Scientist: The target is an SCP-like protein from Ancylostoma duodenale, with this sequence: MASGPARRASKMRRLGYDCAAEKSAYEAAKKCLITPSSPANYDENMRHTNIKVDQITAAGRGSNGWWNEVNNLHMNQDATMNRYHSSLGIPNFANMAWDSHAKLGCAVVNCKTFWNVVCHYTPKTRNDGNQMYKMGPQCRRCRDYGNPSCSQSDGLCNAT

The starting minibinder is: SRFSSGRLSRRLSREFPAERARGLPFLARLVERAFRRRYGYGRRSYEDLYRYARRRLREFFSEDEILAFFFFFFLS

Here is the predicted structure of the unmutated complex.
Amino acid sequence: MASGPARRASKMRRLGYDCAAEKSAYEAAKKCLITPSSPANYDENMRHTNIKVDQITAAGRGSNGWWNEVNNLHMNQDATMNRYHSSLGIPNFANMAWDSHAKLGCAVVNCKTFWNVVCHYTPKTRNDGNQMYKMGPQCRRCRDYGNPSCSQSDGLCNAT
Amino acid sequence: SRFSSGRLSRRLSREFPAERARGLPFLARLVERAFRRRYGYGRRSYEDLYRYARRRLREFFSEDEILAFFFFFFLS
Repeated sequence: MASGPARRASKMRRLGYDCAAEKSAYEAAKKCLITPSSPANYDENMRHTNIKVDQITAAGRGSNGWWNEVNNLHMNQDATMNRYHSSLGIPNFANMAWDSHAKLGCAVVNCKTFWNVVCHYTPKTRNDGNQMYKMGPQCRRCRDYGNPSCSQSDGLCNAT
Repeated sequence: SRFSSGRLSRRLSREFPAERARGLPFLARLVERAFRRRYGYGRRSYEDLYRYARRRLREFFSEDEILAFFFFFFLS
């Protein structure tokens, strides 16, 4: 089966850091749950990482683990209109690449036998059937965020 | 649709480095806290903080990604 490269995001914004989201992520992380929580106001990423590494390494490996969910995915973006469904098995990747997320806050908590790495994204907009990001040439739709400015060096919209 | 284009793949880190790096604000705060705990306020130049961040984050992000974010996050 032939396939081309992944479609570009016609808008993808830099994320602002949010103290309320951080507090929410911390409260979820300190519960040290085996399965992800279901916060009412945030989309959540969670990953347990090796307790033997330091906190910074744990956070970085957590983020890589979320992104790398896509390694096992075989999705035709054109045929599916880049729509998210929970059956795809990429919930954490989808939150990282969700074009309507504006802010995040995160925590890395020592749960004695593992680091619990948790990020909360706001607004809570990830739902089955919705597009992960609008496909198209980079920067094309930055004005949808209320600011047409775009960084040509990396293709992210400058809206906050 | 059998001859479709556009596929999510494991190469996305090379294709979408900026999107992957959207988590940098979180990591930068952890690095800053660790730097301040270790060196205190006596070593507070942004250049020293940036060099510390490069050592800790280069496993995960390129130098350009770390540099661009640090100037945006700390110097804006």

All the structures and binding outcomes here come from modeled complexes, so they are predictions rather than measurements.

What happens when binder Ala18 goes to Ile?

Colleague: Predicted affinity is lower, so the starting design remains the incumbent. In the binder's second helix, both side chains rest against target Asp154 and Leu156. Isoleucine finds no new partner, and its greasy bulk may sit poorly beside the aspartate.

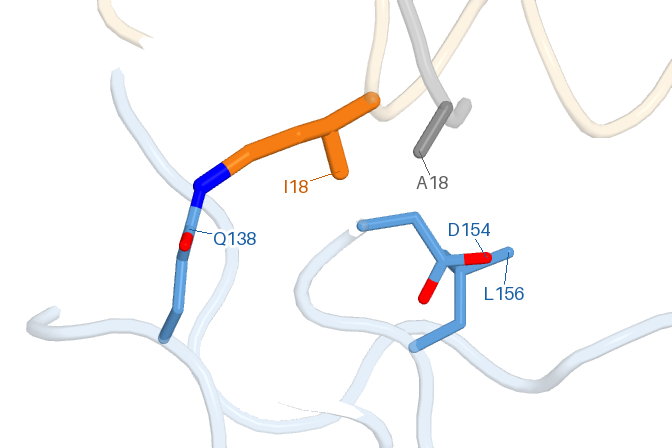
Ala18 to Ile near target Gln138, Asp154 and Leu156, with the old side chain gray, the new one orange and target residues blue. Dashes in these pictures mark polar contacts in a single prediction; the text goes by what most predictions agree on, which may be fewer bonds.

Scientist: How about Glu19 to Gln with Arg20 to Tyr?

Colleague: That mutant is predicted to bind more weakly and is dropped. Both positions still touch target Trp67, but position 19 leaves target Met12. The binder shifts, and its Arg22 loses a hydrogen bond to the backbone of target Arg13. Either replacement could be responsible.

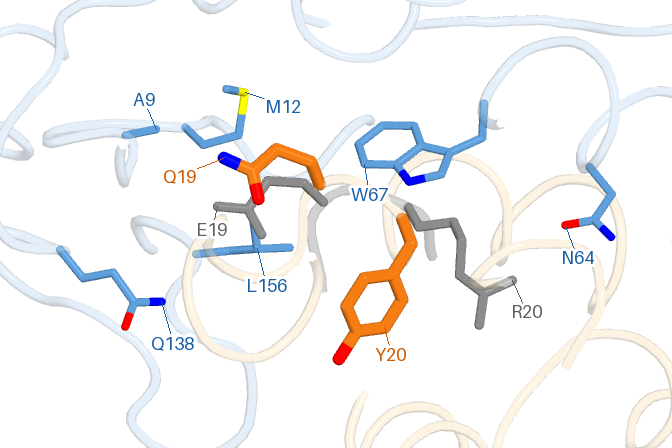
Glu19 to Gln and Arg20 to Tyr, with target Met12, Asn64 and Trp67.

Scientist: And Arg29 to Gln with Glu59 to Asp?

Colleague: The pair is predicted to be harmful. Gln29 still lies against target Tyr17, but in the third helix, Asp59 loses the salt bridge that glutamate makes with target Arg61. The shorter acid may reach less easily, though its effect isn't isolated.

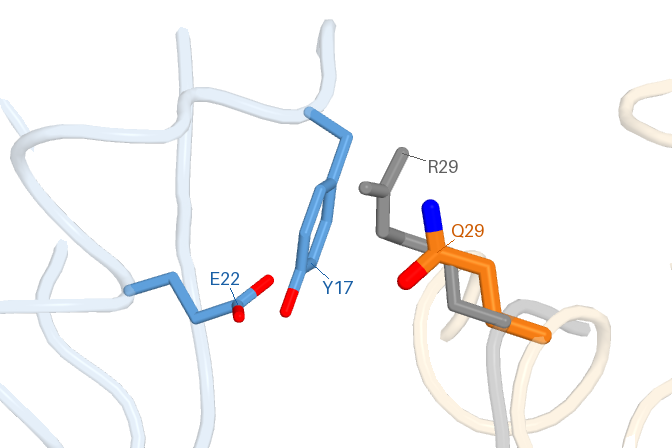
Arg29 to Gln beside target Tyr17 and Glu22.

Scientist: What does Arg22 to Trp do?

Colleague: It lowers predicted affinity. The arginine lies along target Met12 and Leu15 and hydrogen-bonds to the backbone of target Arg13, Met96 and Trp98. Tryptophan instead touches target Ser63 as the binder moves. A rigid ring with one donor probably cannot replace arginine's fan of hydrogen bonds.

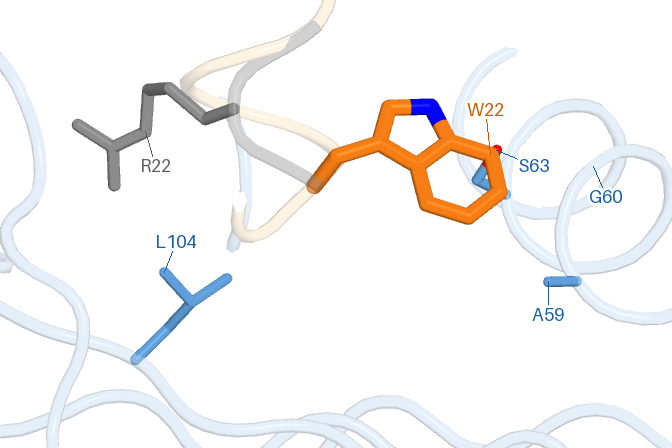
Arg22 to Trp near target Ala59, Gly60, Ser63 and Leu104, with the old binder laid onto the new pose.

Scientist: Next, Leu30 to Gly and Arg33 to His?

Colleague: Predicted binding is far weaker, with no reliable placement of the binder. In the incumbent, Leu30 grazes target Gln55, Ile56, Ala59 and Val108, and Arg33 forms a salt bridge with target Glu22. Glycine may loosen the second helix, while histidine is shorter than arginine and mostly uncharged.

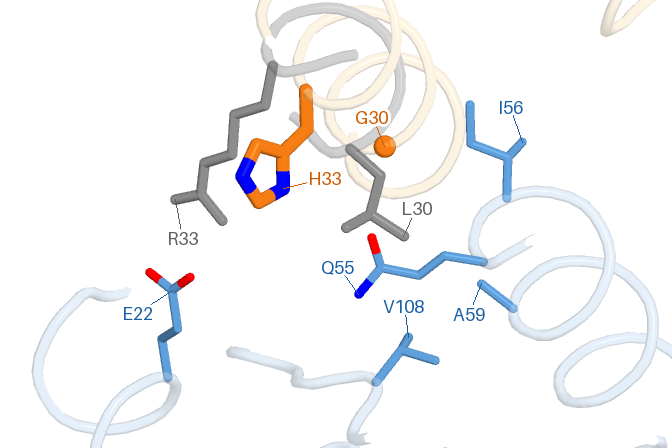
Leu30 to Gly and Arg33 to His near target Glu22, Ile56 and Val108, with the mutant laid onto the earlier pose.

Scientist: What about Glu19 to Gln with Gly23 to Trp?

Colleague: This mutant is predicted to bind more tightly and becomes the incumbent. Gly23 has no lasting contact, whereas tryptophan covers target Ala59, Ser63 and Met96. In a shifted pose, Gln19 keeps target Met12 and Trp67, adds Ala9 and Ala97, and hydrogen-bonds to Tyr133 and the Arg7 backbone. Gln19 also appeared in a losing pair, so its value may depend on its neighbors.

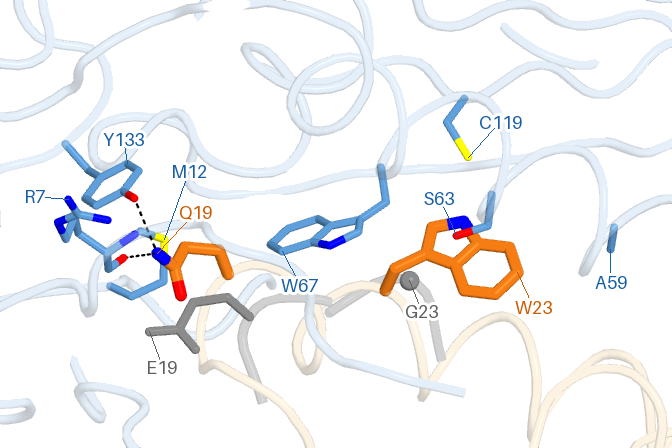
Glu19 to Gln and Gly23 to Trp, with target Arg7, Met12, Ala59, Ser63, Trp67 and Tyr133.

Scientist: On that background, Ser13 to Ala?

Colleague: Predicted affinity falls. This first-helix serine only brushes target Gln138 and Asp154, and alanine only brushes target Trp67, so local contacts explain little. The binder does shift, costing Gln19 its hydrogen bond to target Tyr133.

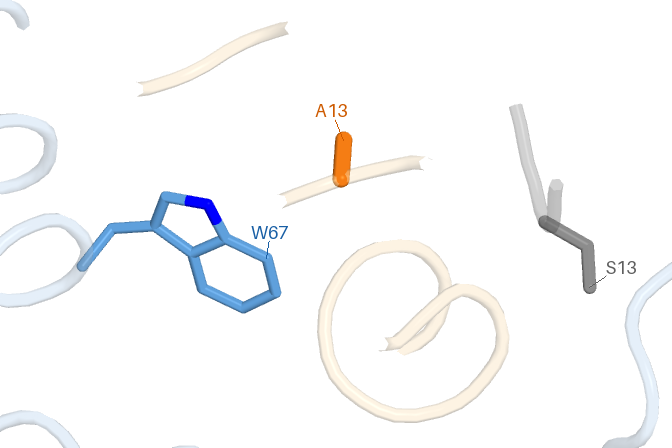
Ser13 to Ala near target Trp67, with the old binder laid onto the new pose.

Scientist: Suppose we combine Glu15 to Asp, Phe26 to Met and Arg29 to Met?

Colleague: Together they are predicted to be very harmful. Position 15 has no stable contact either way. Phe26 spans target Tyr17, Cys106 and Val108, while methionine keeps only Cys106 and adds Cys119. Met29 stays on target Tyr17 but cannot keep the salt bridge with target Glu22. Losing the ring and the charge could both matter.

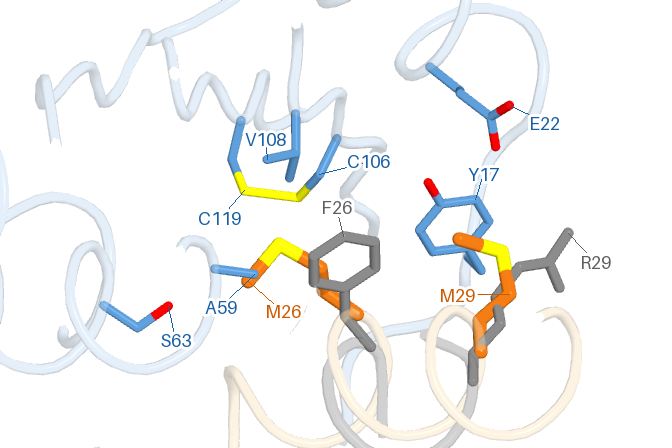
Phe26 to Met and Arg29 to Met, with target Tyr17, Glu22, Cys106, Val108 and Cys119.

Scientist: Val31 to Asp with Tyr52 to Ala?

Colleague: Predicted affinity is much lower, and the modeled pose is uncertain. The original residues contact target Ile56 from the second and third helices. Adding a charge beside that hydrophobic side chain while removing a ring plausibly spoils the patch.

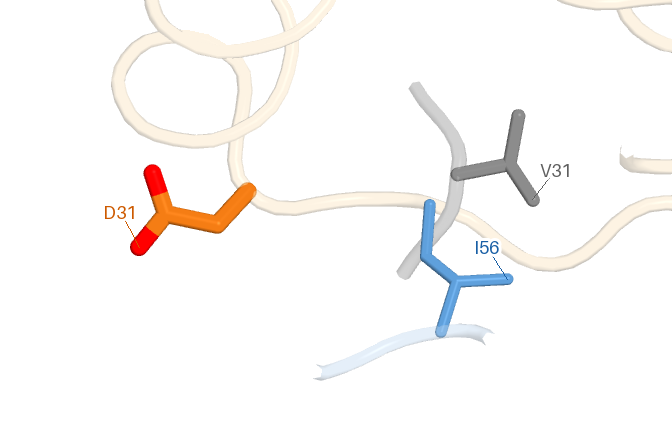
Val31 to Asp beside target Ile56, with the mutant laid onto the earlier pose.

Scientist: What of Ser62 to Arg?

Colleague: The replacement is predicted to be harmful. Neither residue at this loop position holds on to the target. Elsewhere, binder Tyr52 leaves target Ile56 and binder Phe72 meets target Arg14, but the contacts give no clear cause.

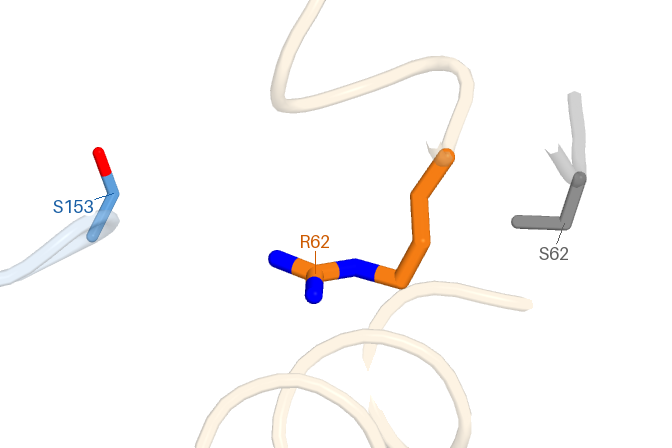
Ser62 to Arg with target Ser153, the old binder laid onto the new pose.

Scientist: And Ile66 to Phe?

Colleague: Predicted affinity is higher, making this the incumbent. Position 66, in the fourth helix, has no persistent target contact before or after. However, binder Arg56 gains packing against target Asp54 and a backbone hydrogen bond to target Thr57, and binder Leu57 reaches target Ile56. The ring may help indirectly by settling the binder's helices.

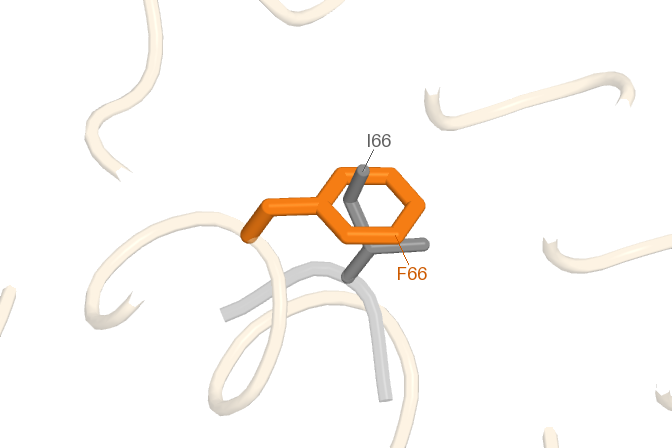
Ile66 to Phe, with no target residue close enough to be drawn.

Scientist: How does Trp23 to Gly with Phe60 to Leu fare?

Colleague: It is predicted to bind more weakly. Glycine gives up the tryptophan's contacts with target Ala59 and Ser63. Leu60 still touches target Gly60 and Arg61, and trades packing on Asn64 for a backbone hydrogen bond. The emptied space at position 23 is a plausible cause, though the two changes aren't separated.

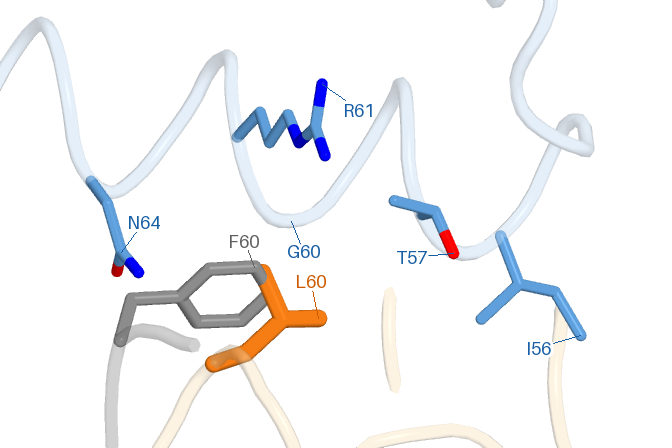
Phe60 to Leu near target Gly60, Arg61 and Asn64.

Scientist: Now Ser13 to Thr, Arg20 to Ile and Phe60 to Ser?

Colleague: Predicted affinity drops sharply as the binder shifts. In this incumbent, Ser13 hydrogen-bonds to the backbone of target Gln152 and Ser153; threonine exchanges those bonds for one to target Gln138. Ile20 loses arginine's hydrogen bond to target Asn64 and its packing on Trp67, and Ser60 hardly reaches target Gly60. The losses probably add up.

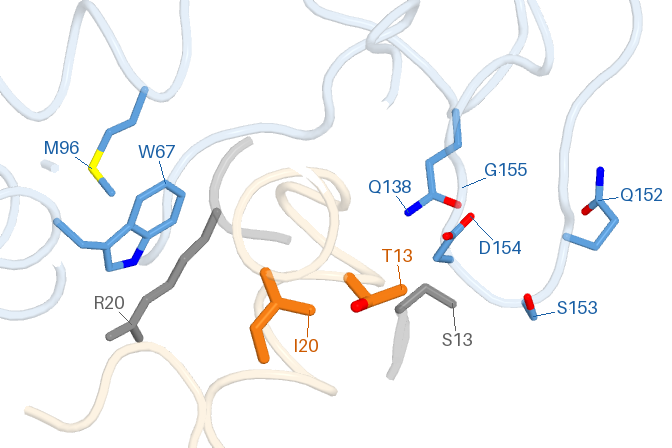
Ser13 to Thr and Arg20 to Ile, with target Trp67, Gln138, Gln152 and Ser153.

Scientist: What about Arg29 to Lys, Tyr52 to Ile and Glu59 to Asp?

Colleague: The mutant is predicted to bind far more weakly. Lys29 leaves target Tyr17, and Ile52 loses tyrosine's light touch on target Ile56. Asp59 keeps the salt bridge to target Arg61 this time, but not the packing. These modest losses don't fully explain so large an effect.

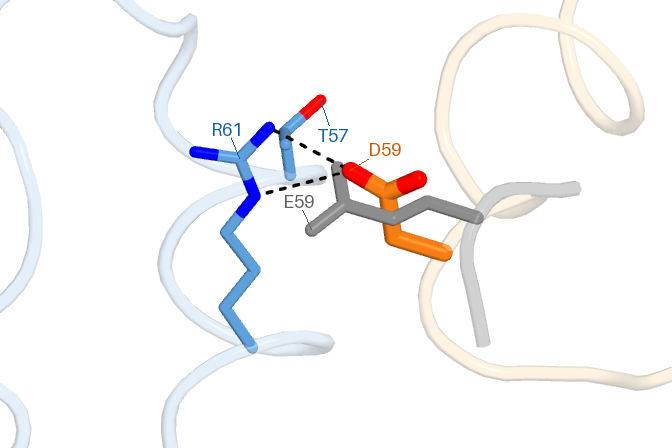
Glu59 to Asp beside target Thr57 and Arg61.

Scientist: Arg11 to Pro, Ala18 to Phe and Ala21 to Ser?

Colleague: That combination is predicted to be harmful. Proline loses arginine's hold on target Gln152 and Ser153 and may distort the first helix. Phe18 keeps target Met12 and trades Gly155 for Ala9 and Leu156, while position 21 stays marginal. The binder shifts and Gln19 loses its bond to target Arg7, perhaps to accommodate the ring.

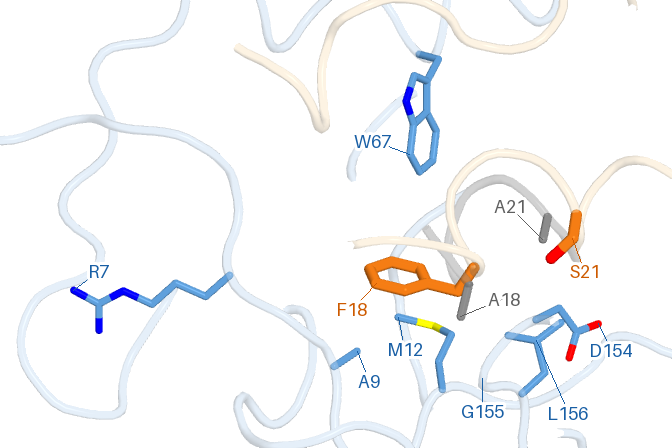
Ala18 to Phe and Ala21 to Ser, with target Ala9, Met12, Asp154, Gly155 and Leu156.

Scientist: And Leu12 to Glu, Arg22 to Trp and Phe72 to Ser?

Colleague: Predicted affinity is far lower. Glu12 and Ser72 both lose their predecessors' contacts with target Ser153 and Asp154. In the altered pose, Trp22 lies against target Leu15, Met96, Leu104 and Tyr121, but arginine's hydrogen bonds are again gone. Hydrophobic contact seems a poor substitute for them, although all three replacements may contribute.

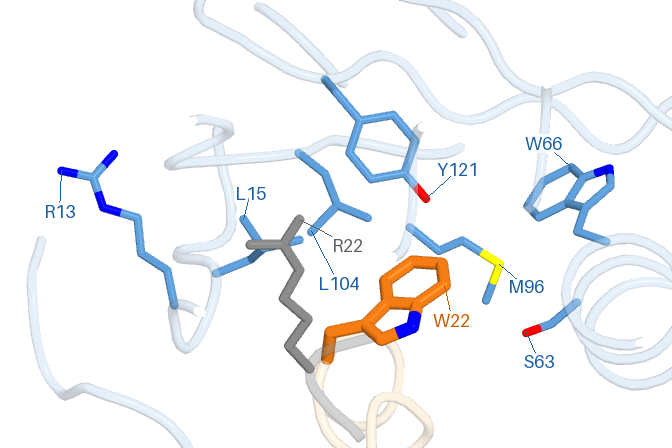
Arg22 to Trp among target Arg13, Leu15, Met96, Leu104 and Tyr121.

Scientist: What happens with Ala18 to Thr, Phe60 to Glu and Phe72 to Lys?

Colleague: The set is predicted to be helpful and becomes the incumbent. Thr18 keeps target Met12 and Gly155 and adds Gln138 and Leu156; being small and polar, it may fit better than isoleucine or phenylalanine. Glu60 still touches target Gly60 and Arg61, and gains a salt bridge to Arg61 and a backbone hydrogen bond to Asn64. Lys72 replaces ring contacts with a hydrogen bond to target Ser153 and a salt bridge to Asp154. Matching charges probably helps, but no replacement earns the credit alone.

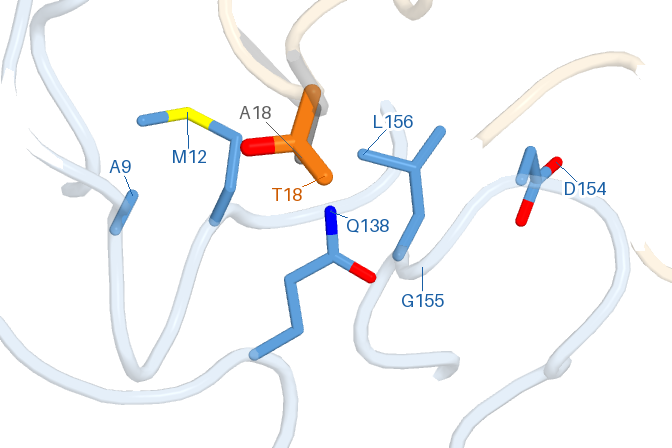
Ala18 to Thr with target Met12, Gln138, Gly155 and Leu156.

Scientist: And Ser13 to Ala, Pro17 to Glu and Arg20 to Gln?

Colleague: Binding is predicted to be much weaker, and no dependable pose emerges. In the incumbent, Ser13 hydrogen-bonds to target Gln152 and Ser153, the loop residue Pro17 rests on target Ser3 and Trp67, and Arg20 engages target Asn64 and Trp67. Removing the hydroxyl, the rigid ring and the positive charge may unseat this whole stretch.

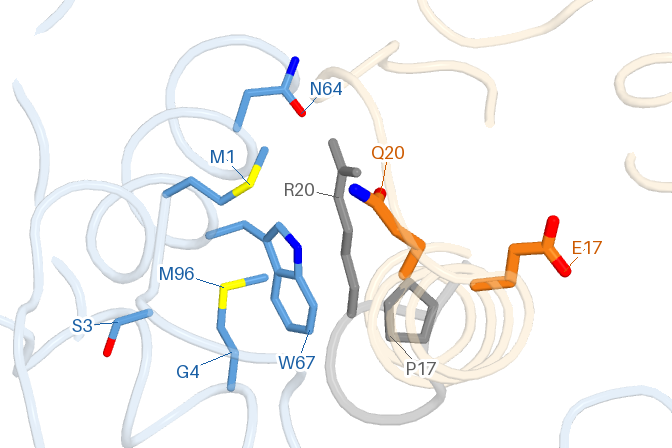
Pro17 to Glu and Arg20 to Gln, with target Ser3, Asn64 and Trp67.

Scientist: Which design comes out best overall?

Colleague: The one carrying Ala18 to Thr, Glu19 to Gln, Gly23 to Trp, Phe60 to Glu, Ile66 to Phe and Phe72 to Lys. It is predicted to bind far more tightly than the start, with a confidently modeled interface. Its sequence is: SRFSSGRLSRRLSREFPTQRARWLPFLARLVERAFRRRYGYGRRSYEDLYRYARRRLREEFSEDEFLAFFFKFFLS

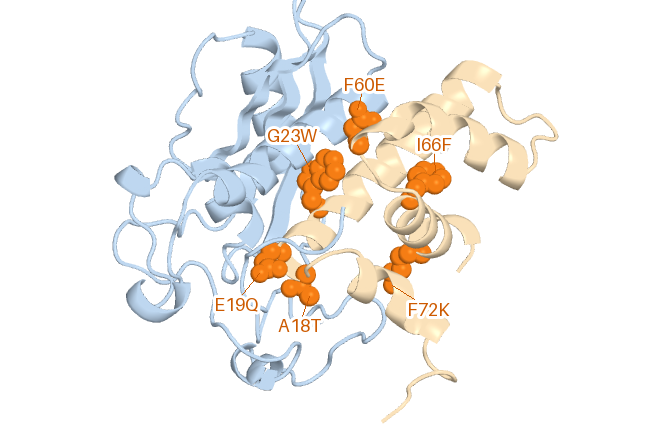
The final complex, with the target pale blue, the binder pale orange and side chains that differ from the start as orange spheres.

Scientist: So what does this target want from a binder?

Colleague: The predictions favor a second helix that combines hydrogen bonding with hydrophobic packing. Binder Arg22 bonds to the target backbone, Gln19 to target Arg7 and Tyr133, and Arg20 to target Asn64, with small, polar Thr18 alongside. Aromatic Trp23 covers target Ala59 and Ser63, Phe26 covers target Cys106 and Val108, and Arg29 lies on target Tyr17. Binder Leu30, Val31, Tyr52 and Leu57 surround target Ile56.

Around that core, they favor complementary charges: binder Glu59 and Glu60 facing target Arg61, Arg56 facing target Asp54, and Lys72 facing target Asp154. Binder Ser13 bonds to the loop at target Gln152 and Ser153, and Phe66 seems to offer indirect support.

They argue against tryptophan at binder position 22, large hydrophobic residues at 18, alanine at 13 and arginine at 62. On the less direct evidence of combined replacements, they also disfavor removing the rings at 23 and 26, losing arginine at 20 or 29, shortening Glu59, and stripping or charging the patch around target Ile56.